# Side-chain replacements in a nanobody against an ANR family transcriptional regulator

The surface covered by the nanobody was a mostly helical patch of an ANR family transcriptional regulator from Enterobacteriaceae. It mixed hydrophobic and charged side chains and included a short loop. Every structure and every effect on binding described here came from computational prediction, not from measurement.

Target sequence: MTNNRLDLVACMEEAKRHHMMRFTCGVQTAQHQVNRALEFAREGNWLIALEFLDVATRTISSLKRVAREVTPTANKEKQS

Starting nanobody sequence: EVQLVESGGGLVQPGGSLRLSCTASGMISDFNFMGWYRQAPGNQRELAATINRRSDTYYADSVKGRFTISRDKNTVYLQMNSLKPEDTAVYYCHLLEIISDSDYVDYWGQGTQVTVSS

Computed backbone of the complex, before any changes:
């Protein structure tokens, strides 16, 4: 499908202004990172595959923070 | 801009040895990963050996014990011992640069032919 690397940086800049855009860009980034891990694993490069899984884990952790910011209970506790 | 310069391929008899080298020019900092992939006619490209900036190494099962990857700054070497006809392939140097979690670039050498002829 479509090449997605060209818009990732631009997408992250726009997401700074809106929680939903931040979440969407983060999900797209995590999808790309997991796909790269699979590509390297298919070629036998498990060392790079693991690196992309580690990167994806960081991206997912960031997504969890975005979700917590808009969760009613977590939002009150964090932003009050 | 990173450029990869490969050398060391050629023709060798079974049981022989070759040493491939790949130098990454144009880098300001250390690479994230470098390594060697190989592709024989009619086959998919496969990893032979890889090394990261921490010098962790990983080898395909088919070359483990016979090939050794090592580094000296921005140059990586692949020492290939006990070569078999099955090792005949074009060997490509690969470098992965991870600039950020969302910005990474692959560089590939043009390939060097290794032929193990019985």
């Amino acid at each position: 499908m479509t090449n997605n690397r060209l818009d990732l940086v631009a997408c992250m800049e726009e997401a700074k202004r809106h929680h939903m855009m931040r979440f969407t860009c983060g999900v797209q980034t995590a999808q790309h990172q997991v796909n790269r891990a699979l590509e390297f694993a298919r070629e036998g490069n498990w060392l790079i595959a693991l690196e992309f899984l580690d990167v994806a884990t960081r991206t997912i952790s960031s997504l969890k923070r975005v979700a917590r910011e808009v969760t009613p209970t977590a939002n009150k506790e964090k932003q009050s | 801009e990173v450029q990869l310069v490969e050398s060391g391929g050629g023709l060798v008899q079974p049981g022989g040895s070759l040493r491939l080298s790949c130098t990454a020019s144009g880098m300001i900092s250390d690479f994230n990963f470098m390594g060697w992939y190989r592709q024989a006619p009619g086959n998919q490209r496969e990893l032979a050996a890889t090394i990261n900036r921490r010098s962790d190494t990983y080898y395909a099962d088919s070359v483990k014990g016979r090939f050794t990857i090592s580094r000296d700054k921005n140059t990586v070497y692949l020492q290939m011992n006990s070569l078999k006809p099955e090792d005949t392939a074009v060997y490509y140097c690969h470098l992965l640069e991870i600039i950020s979690d969302s910005d990474y670039v692959d560089y590939w050498g043009q390939g060097t032919q290794v032929t193990v002829s019985s």

Residues are numbered sequentially along each chain, not by an antibody scheme. Each variant was made from and compared with the parent, the best design up to that point.

## D56A and S102Q

Together, D56A and S102Q were predicted to disfavor binding. In the parent, Asp56 of CDR2 lay against target Leu47, while Ser102 of CDR3 only grazed target Thr29 and Gln33. The variant could not be placed reliably, leaving the cause unclear.

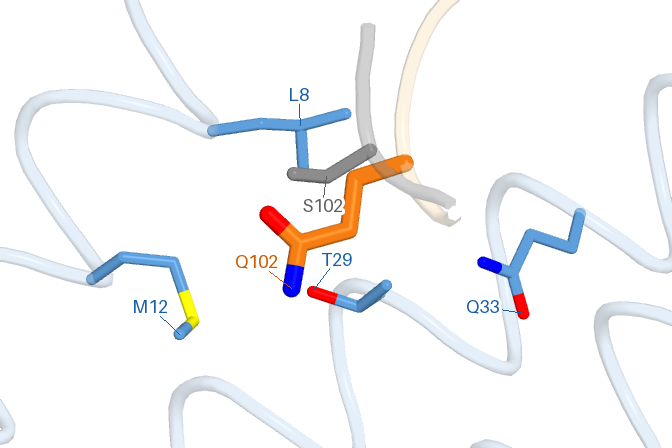
S102Q near target Thr29 and Gln33, with the old side chain in gray, the new one in orange and target residues in blue. The close-ups each come from a single predicted structure, whose polar contacts are dashed; the text follows the consensus of the predictions, so the two can differ.

## Y58N and D101P

The modelled consequence of Y58N with D101P was preserved binding. In CDR2, binder position 58 traded packing on target Trp46 for a hydrogen bond to the target's Gly44 backbone. In CDR3, proline kept Asp101's backbone hydrogen bond with target Gln33 but lost its contact with Val55 and salt bridge to Arg58. Gains and losses may have cancelled, and the parent stayed.

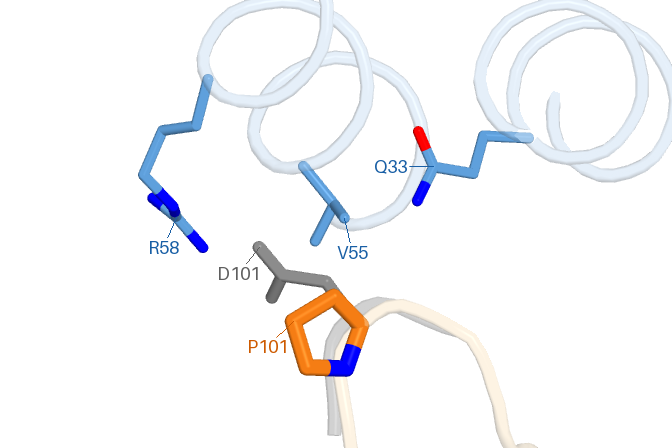
D101P with target Gln33, Val55 and Arg58.

## I51L and D106F

The I51L and D106F form was predicted to perform worse than the parent. Binder Ile51, in CDR2, had scarcely reached target Leu47, whereas Asp106, in CDR3, had paired with target Arg36. Phenylalanine cannot supply that salt bridge, a plausible cost, although no dependable pose emerged and neither replacement was tested alone.

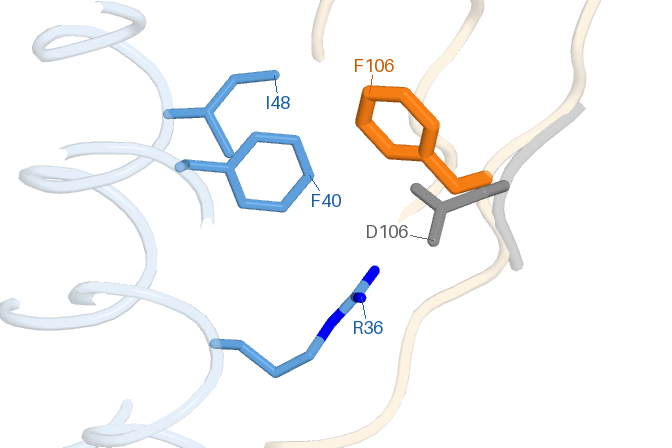
D106F laid onto the parent's pose, with target Arg36, Phe40 and Ile48.

## Y104D

The binder was altered by Y104D, and its predicted grip tightened greatly. Tyr104 of CDR3 had rested against target His32 and Phe52. Aspartate still touched Phe52, but also hydrogen-bonded to His32 and formed a salt bridge with target Arg36. A negative charge apparently suited this site well enough to outweigh the lost bridge between binder Asp101 and target Arg58. This variant became the parent.

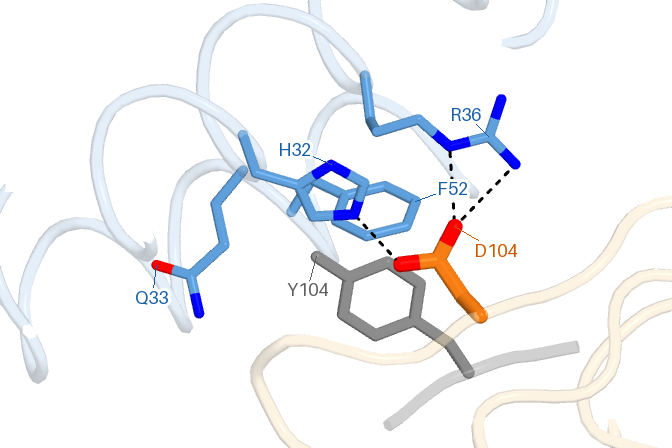
Y104D with target His32, Gln33, Arg36 and Phe52.

## F31N

With F31N, the modelled complex stayed about as stable as before. Phe31 of CDR1 had made no consistent contact, and asparagine only brushed target Glu51, so there was seemingly little to gain or lose. The replacement was not kept.

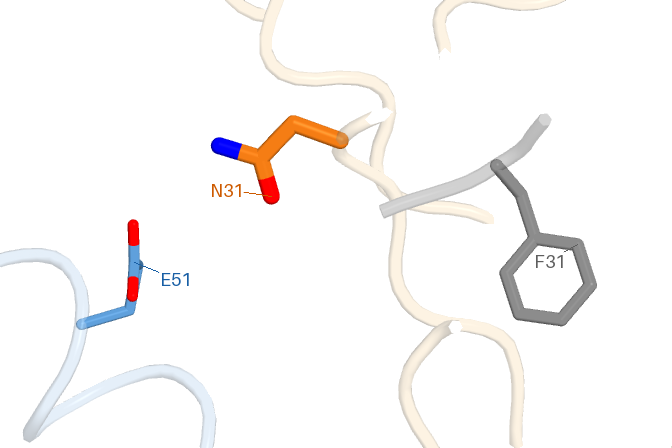
F31N near target Glu51, with the old binder laid onto the new pose.

## L96Y

Modeling suggested that, upon L96Y, the binder lost much of its affinity. Leu96 of CDR3 had nestled among target Phe40, Ile48 and Phe52. No trustworthy pose was found, but tyrosine's bulk and hydroxyl probably fitted this hydrophobic cluster poorly.

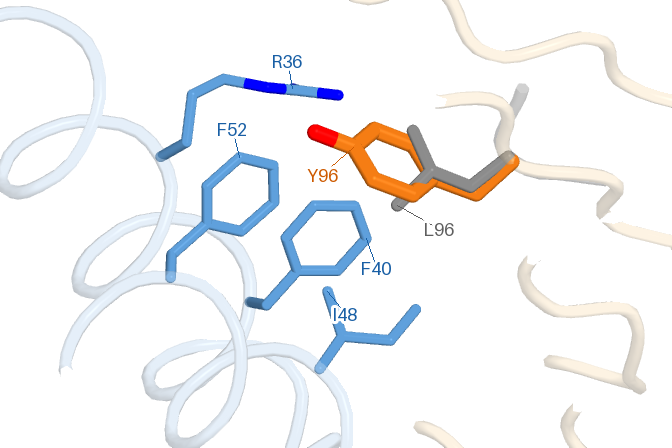
L96Y laid onto the parent's pose, with target Phe40, Ile48 and Phe52.

## S102T

S102T had a neutral predicted influence on binding. The binder's serine had skimmed target Thr29 and His32, and threonine, one methyl group larger, settled against Thr29. This peripheral contact appeared to add little, and serine stayed.

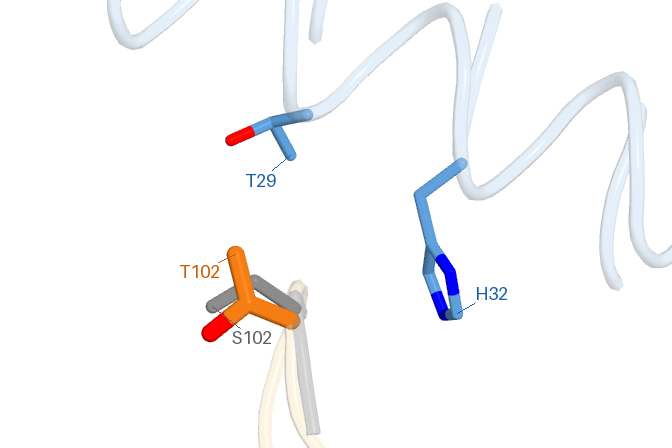
S102T with target Thr29 and His32.

## F33Y

The computed consequence of F33Y was unchanged binding. This CDR1 ring lay against target Leu47, Ile48 and Glu51 in both forms, and the new hydroxyl hydrogen-bonded to Glu51. Such a bond may merely replace bonds to water. The parent was retained.

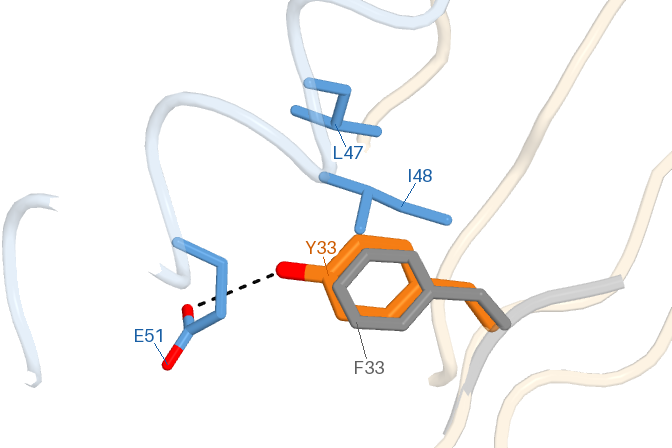
F33Y with target Leu47, Ile48 and Glu51.

## F33Y and T50A

The form carrying F33Y and T50A was predicted to perform far worse than the parent, and it gave no reliable pose. Because F33Y alone had been tolerated, T50A or the combination was implicated. Thr50 of CDR2 had touched target Asn45 and Leu47, and alanine may have been too small to fill that space.

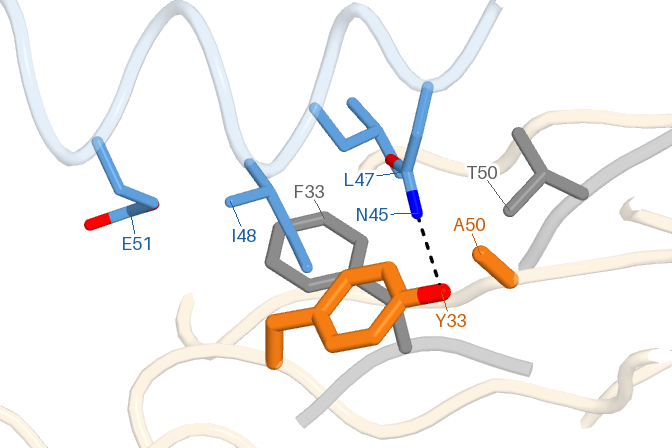
F33Y and T50A with target Asn45, Leu47, Ile48 and Glu51.

## Y58V and D104Q

When the binder received Y58V and D104Q, its modelled grip loosened. Binder Val58 kept contact with target Leu47 but lost Trp46. The uncharged Gln104 still met target Phe52 but gave up the bonds to His32 and Arg36. Either loss could have contributed, and the parent stayed.

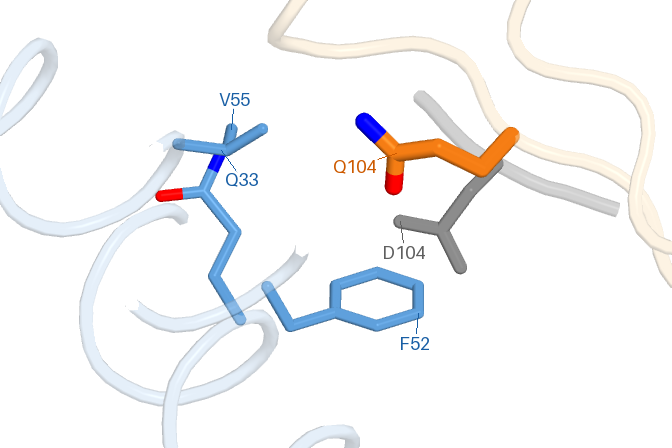
D104Q with target Gln33, Phe52 and Val55, the old binder laid onto the new pose.

## Y58N and D104Y

Owing to Y58N and D104Y, the predicted complex weakened sharply. Binder Asn58 again left target Trp46 and bonded to the Gly44 backbone, while Tyr104 retained only the contact with target Phe52. Since this undid the favorable Y104D, losing the bonds to target His32 and Arg36 was the likelier cause.

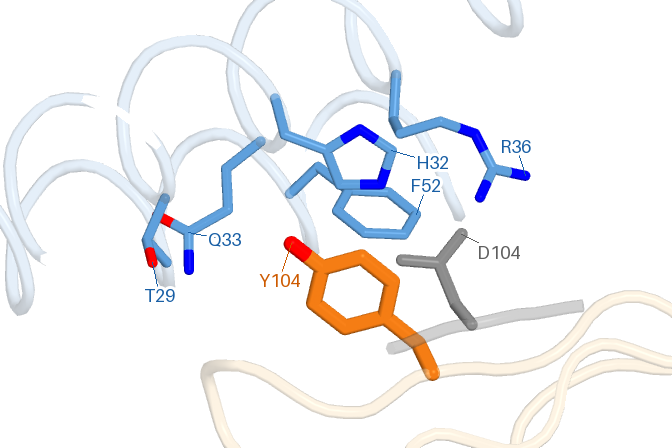
D104Y with target His32, Arg36 and Phe52.

## F33I and D104E

Modeling suggested that, upon F33I and D104E, the binder lost a great deal of affinity, with no credible pose. Isoleucine removed the ring that had covered target Leu47, Ile48 and Glu51. Glutamate kept the charge but may have been too long to engage target His32 and Arg36. The two effects could not be separated.

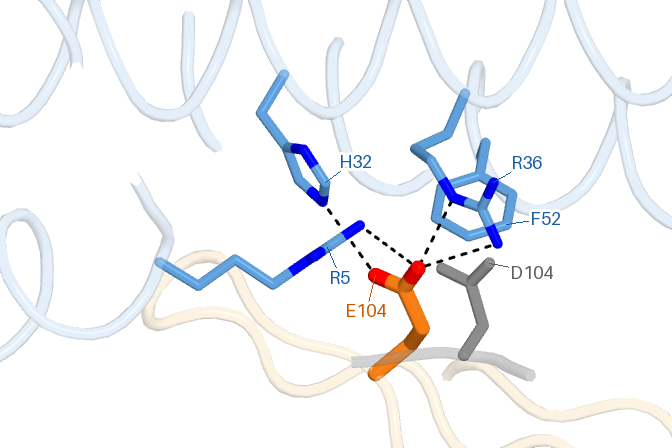
D104E with target His32, Arg36 and Phe52.

## Y58N and I98W

Y58N combined with I98W was predicted to favor binding. Binder Asn58 exchanged target Trp46 for the Gly44 backbone and stayed against target Leu47. In this parent, Ile98 of CDR3 had no lasting contact, whereas tryptophan spread across target Glu51, Phe52 and Val55. Binder Asp101 also regained its bridge to target Arg58. The broad ring plausibly helped by burying more surface, though it was not tested alone. Both replacements were carried forward.

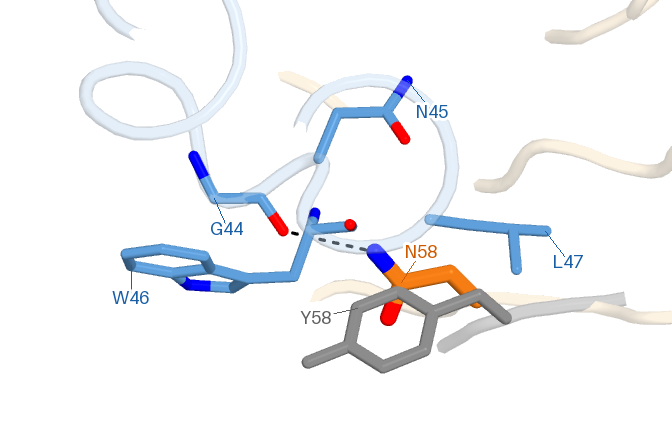
Y58N with target Gly44, Asn45, Trp46 and Leu47.

## D56E and S102G

The predicted consequence of D56E with S102G was weakened binding. Binder Glu56 touched target Leu47 as aspartate had, and Gly102 remained marginal. However, neighboring Asp101 lost its hold on target Gln33, Val55 and Arg58, perhaps because glycine made CDR3 more flexible. Neither replacement was kept.

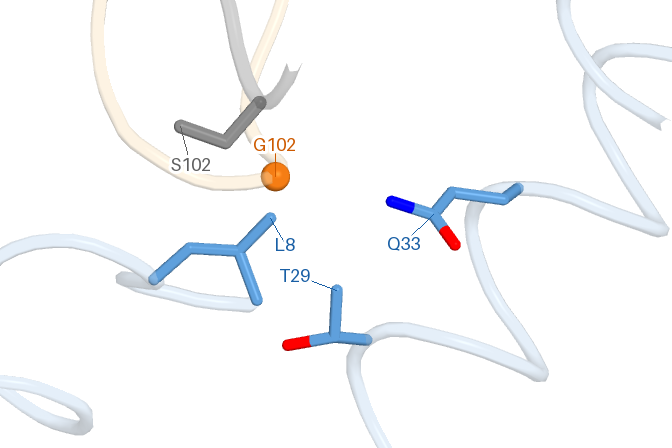
S102G near target Thr29 and Gln33.

## L96I and D101S

The L96I and D101S form performed worse than the parent in the model. Binder Ile96 met the same target residues as leucine: Phe40, Ile48 and Phe52. Ser101 lost the bridge to target Arg58 and only skirted Gln33 and Val55. Those losses might explain the decline, but so might isoleucine's different branching.

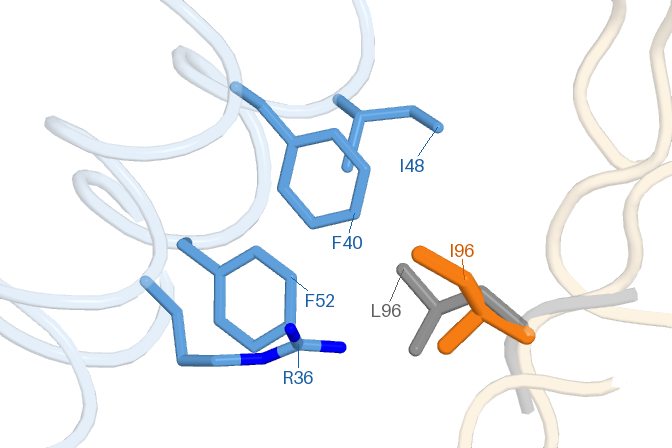
L96I with target Phe40, Ile48 and Phe52.

## W98L and D104Y

The binder was altered by W98L and D104Y, and its predicted grip loosened greatly. The smaller Leu98 reached target Glu51 and Phe52 but not Val55. Binder Tyr104 leaned on target Arg36 and Phe40 in place of aspartate's polar bonds. Less buried surface and the missing charge could both have mattered.

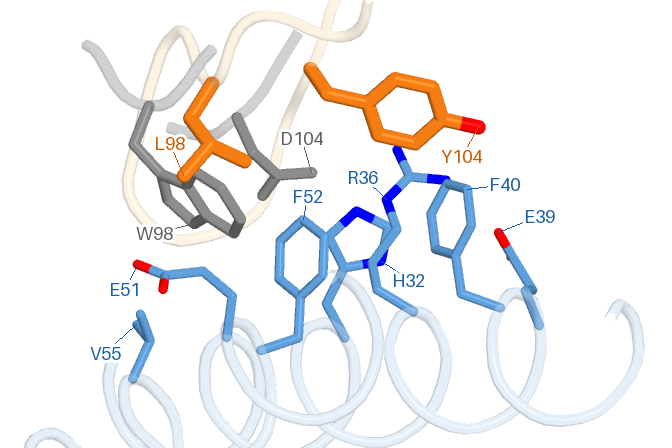
W98L and D104Y with target His32, Arg36, Phe40, Glu51, Phe52 and Val55.

## D104Y

Owing to D104Y alone, the computed complex weakened greatly. The binder's tyrosine hydrogen-bonded to target His32 and Arg36 and touched Phe52, but the salt bridge was gone, and binder Asp101 slipped from target Gln33 and Val55. Hydrogen bonds apparently could not stand in for a compact, charged side chain, so aspartate stayed.

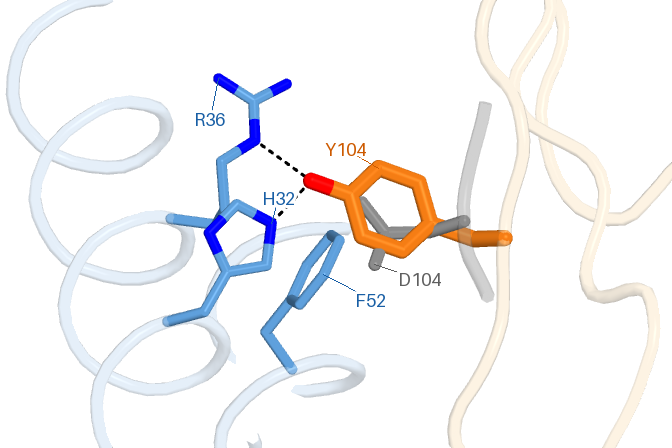
D104Y with target His32, Arg36 and Phe52.

## F31N and S102A

Modeling suggested that, upon F31N and S102A, the binder gained affinity. In this parent, Phe31 lay against target Glu51 and Val55, and asparagine replaced that packing with a hydrogen bond to Glu51. Binder Ala102, like serine, hardly reached target Thr29 and Gln33. F31N had been neutral before Asn58 and Trp98 arrived, so the gain may have reflected the new surroundings, the alanine, or both. Both replacements were kept.

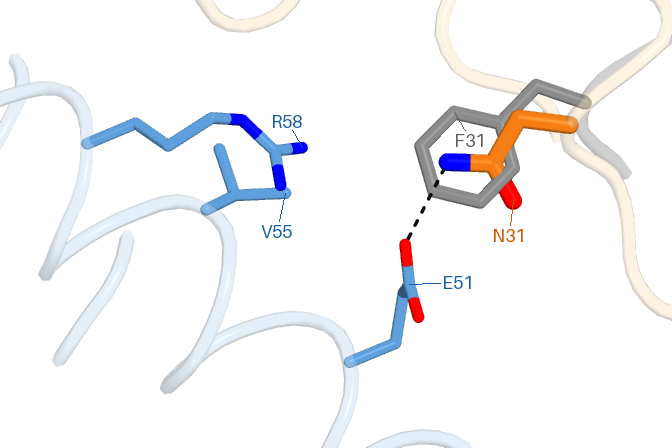
F31N with target Glu51, Val55 and Arg58.

## The final design

The best design overall carried F31N, Y58N, I98W, S102A and Y104D. It was predicted to bind far better than the starting nanobody, although its modelled interface was only moderately certain.

Final sequence: EVQLVESGGGLVQPGGSLRLSCTASGMISDNNFMGWYRQAPGNQRELAATINRRSDTNYADSVKGRFTISRDKNTVYLQMNSLKPEDTAVYYCHLLEWISDADDVDYWGQGTQVTVSS

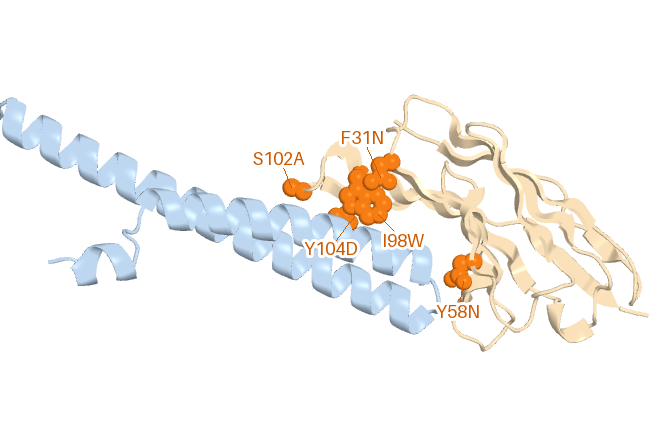
The final complex, with the target in pale blue, the binder in pale orange and the side chains that differ from the start as orange spheres.

## What this target wants from a binder

The predictions most clearly favored aspartate at binder position 104, facing target His32 and Arg36, with binder Asp106 also pairing with Arg36. They favored hydrophobic cover beside it: binder Leu96 against target Phe40, Ile48 and Phe52, and an aromatic ring at binder position 33 over target Leu47 and Ile48. Binder Thr50 seemed worth preserving next to target Asn45.

Other preferences rested on paired replacements. These were a broad tryptophan at binder position 98 across target Phe52 and Val55, asparagines at binder positions 31 and 58 bonding to target Glu51 and the Gly44 backbone, and a small residue such as alanine at binder position 102. Binder Asp101 bridged to target Arg58, but that bridge appeared dispensable in some designs.

The predictions argued most firmly against tyrosine at binder positions 96 and 104. With less certainty, they also discouraged other departures from Asp104, removing the ring at 33 or the charge at 106, shrinking Thr50, and placing glycine or glutamine at 102.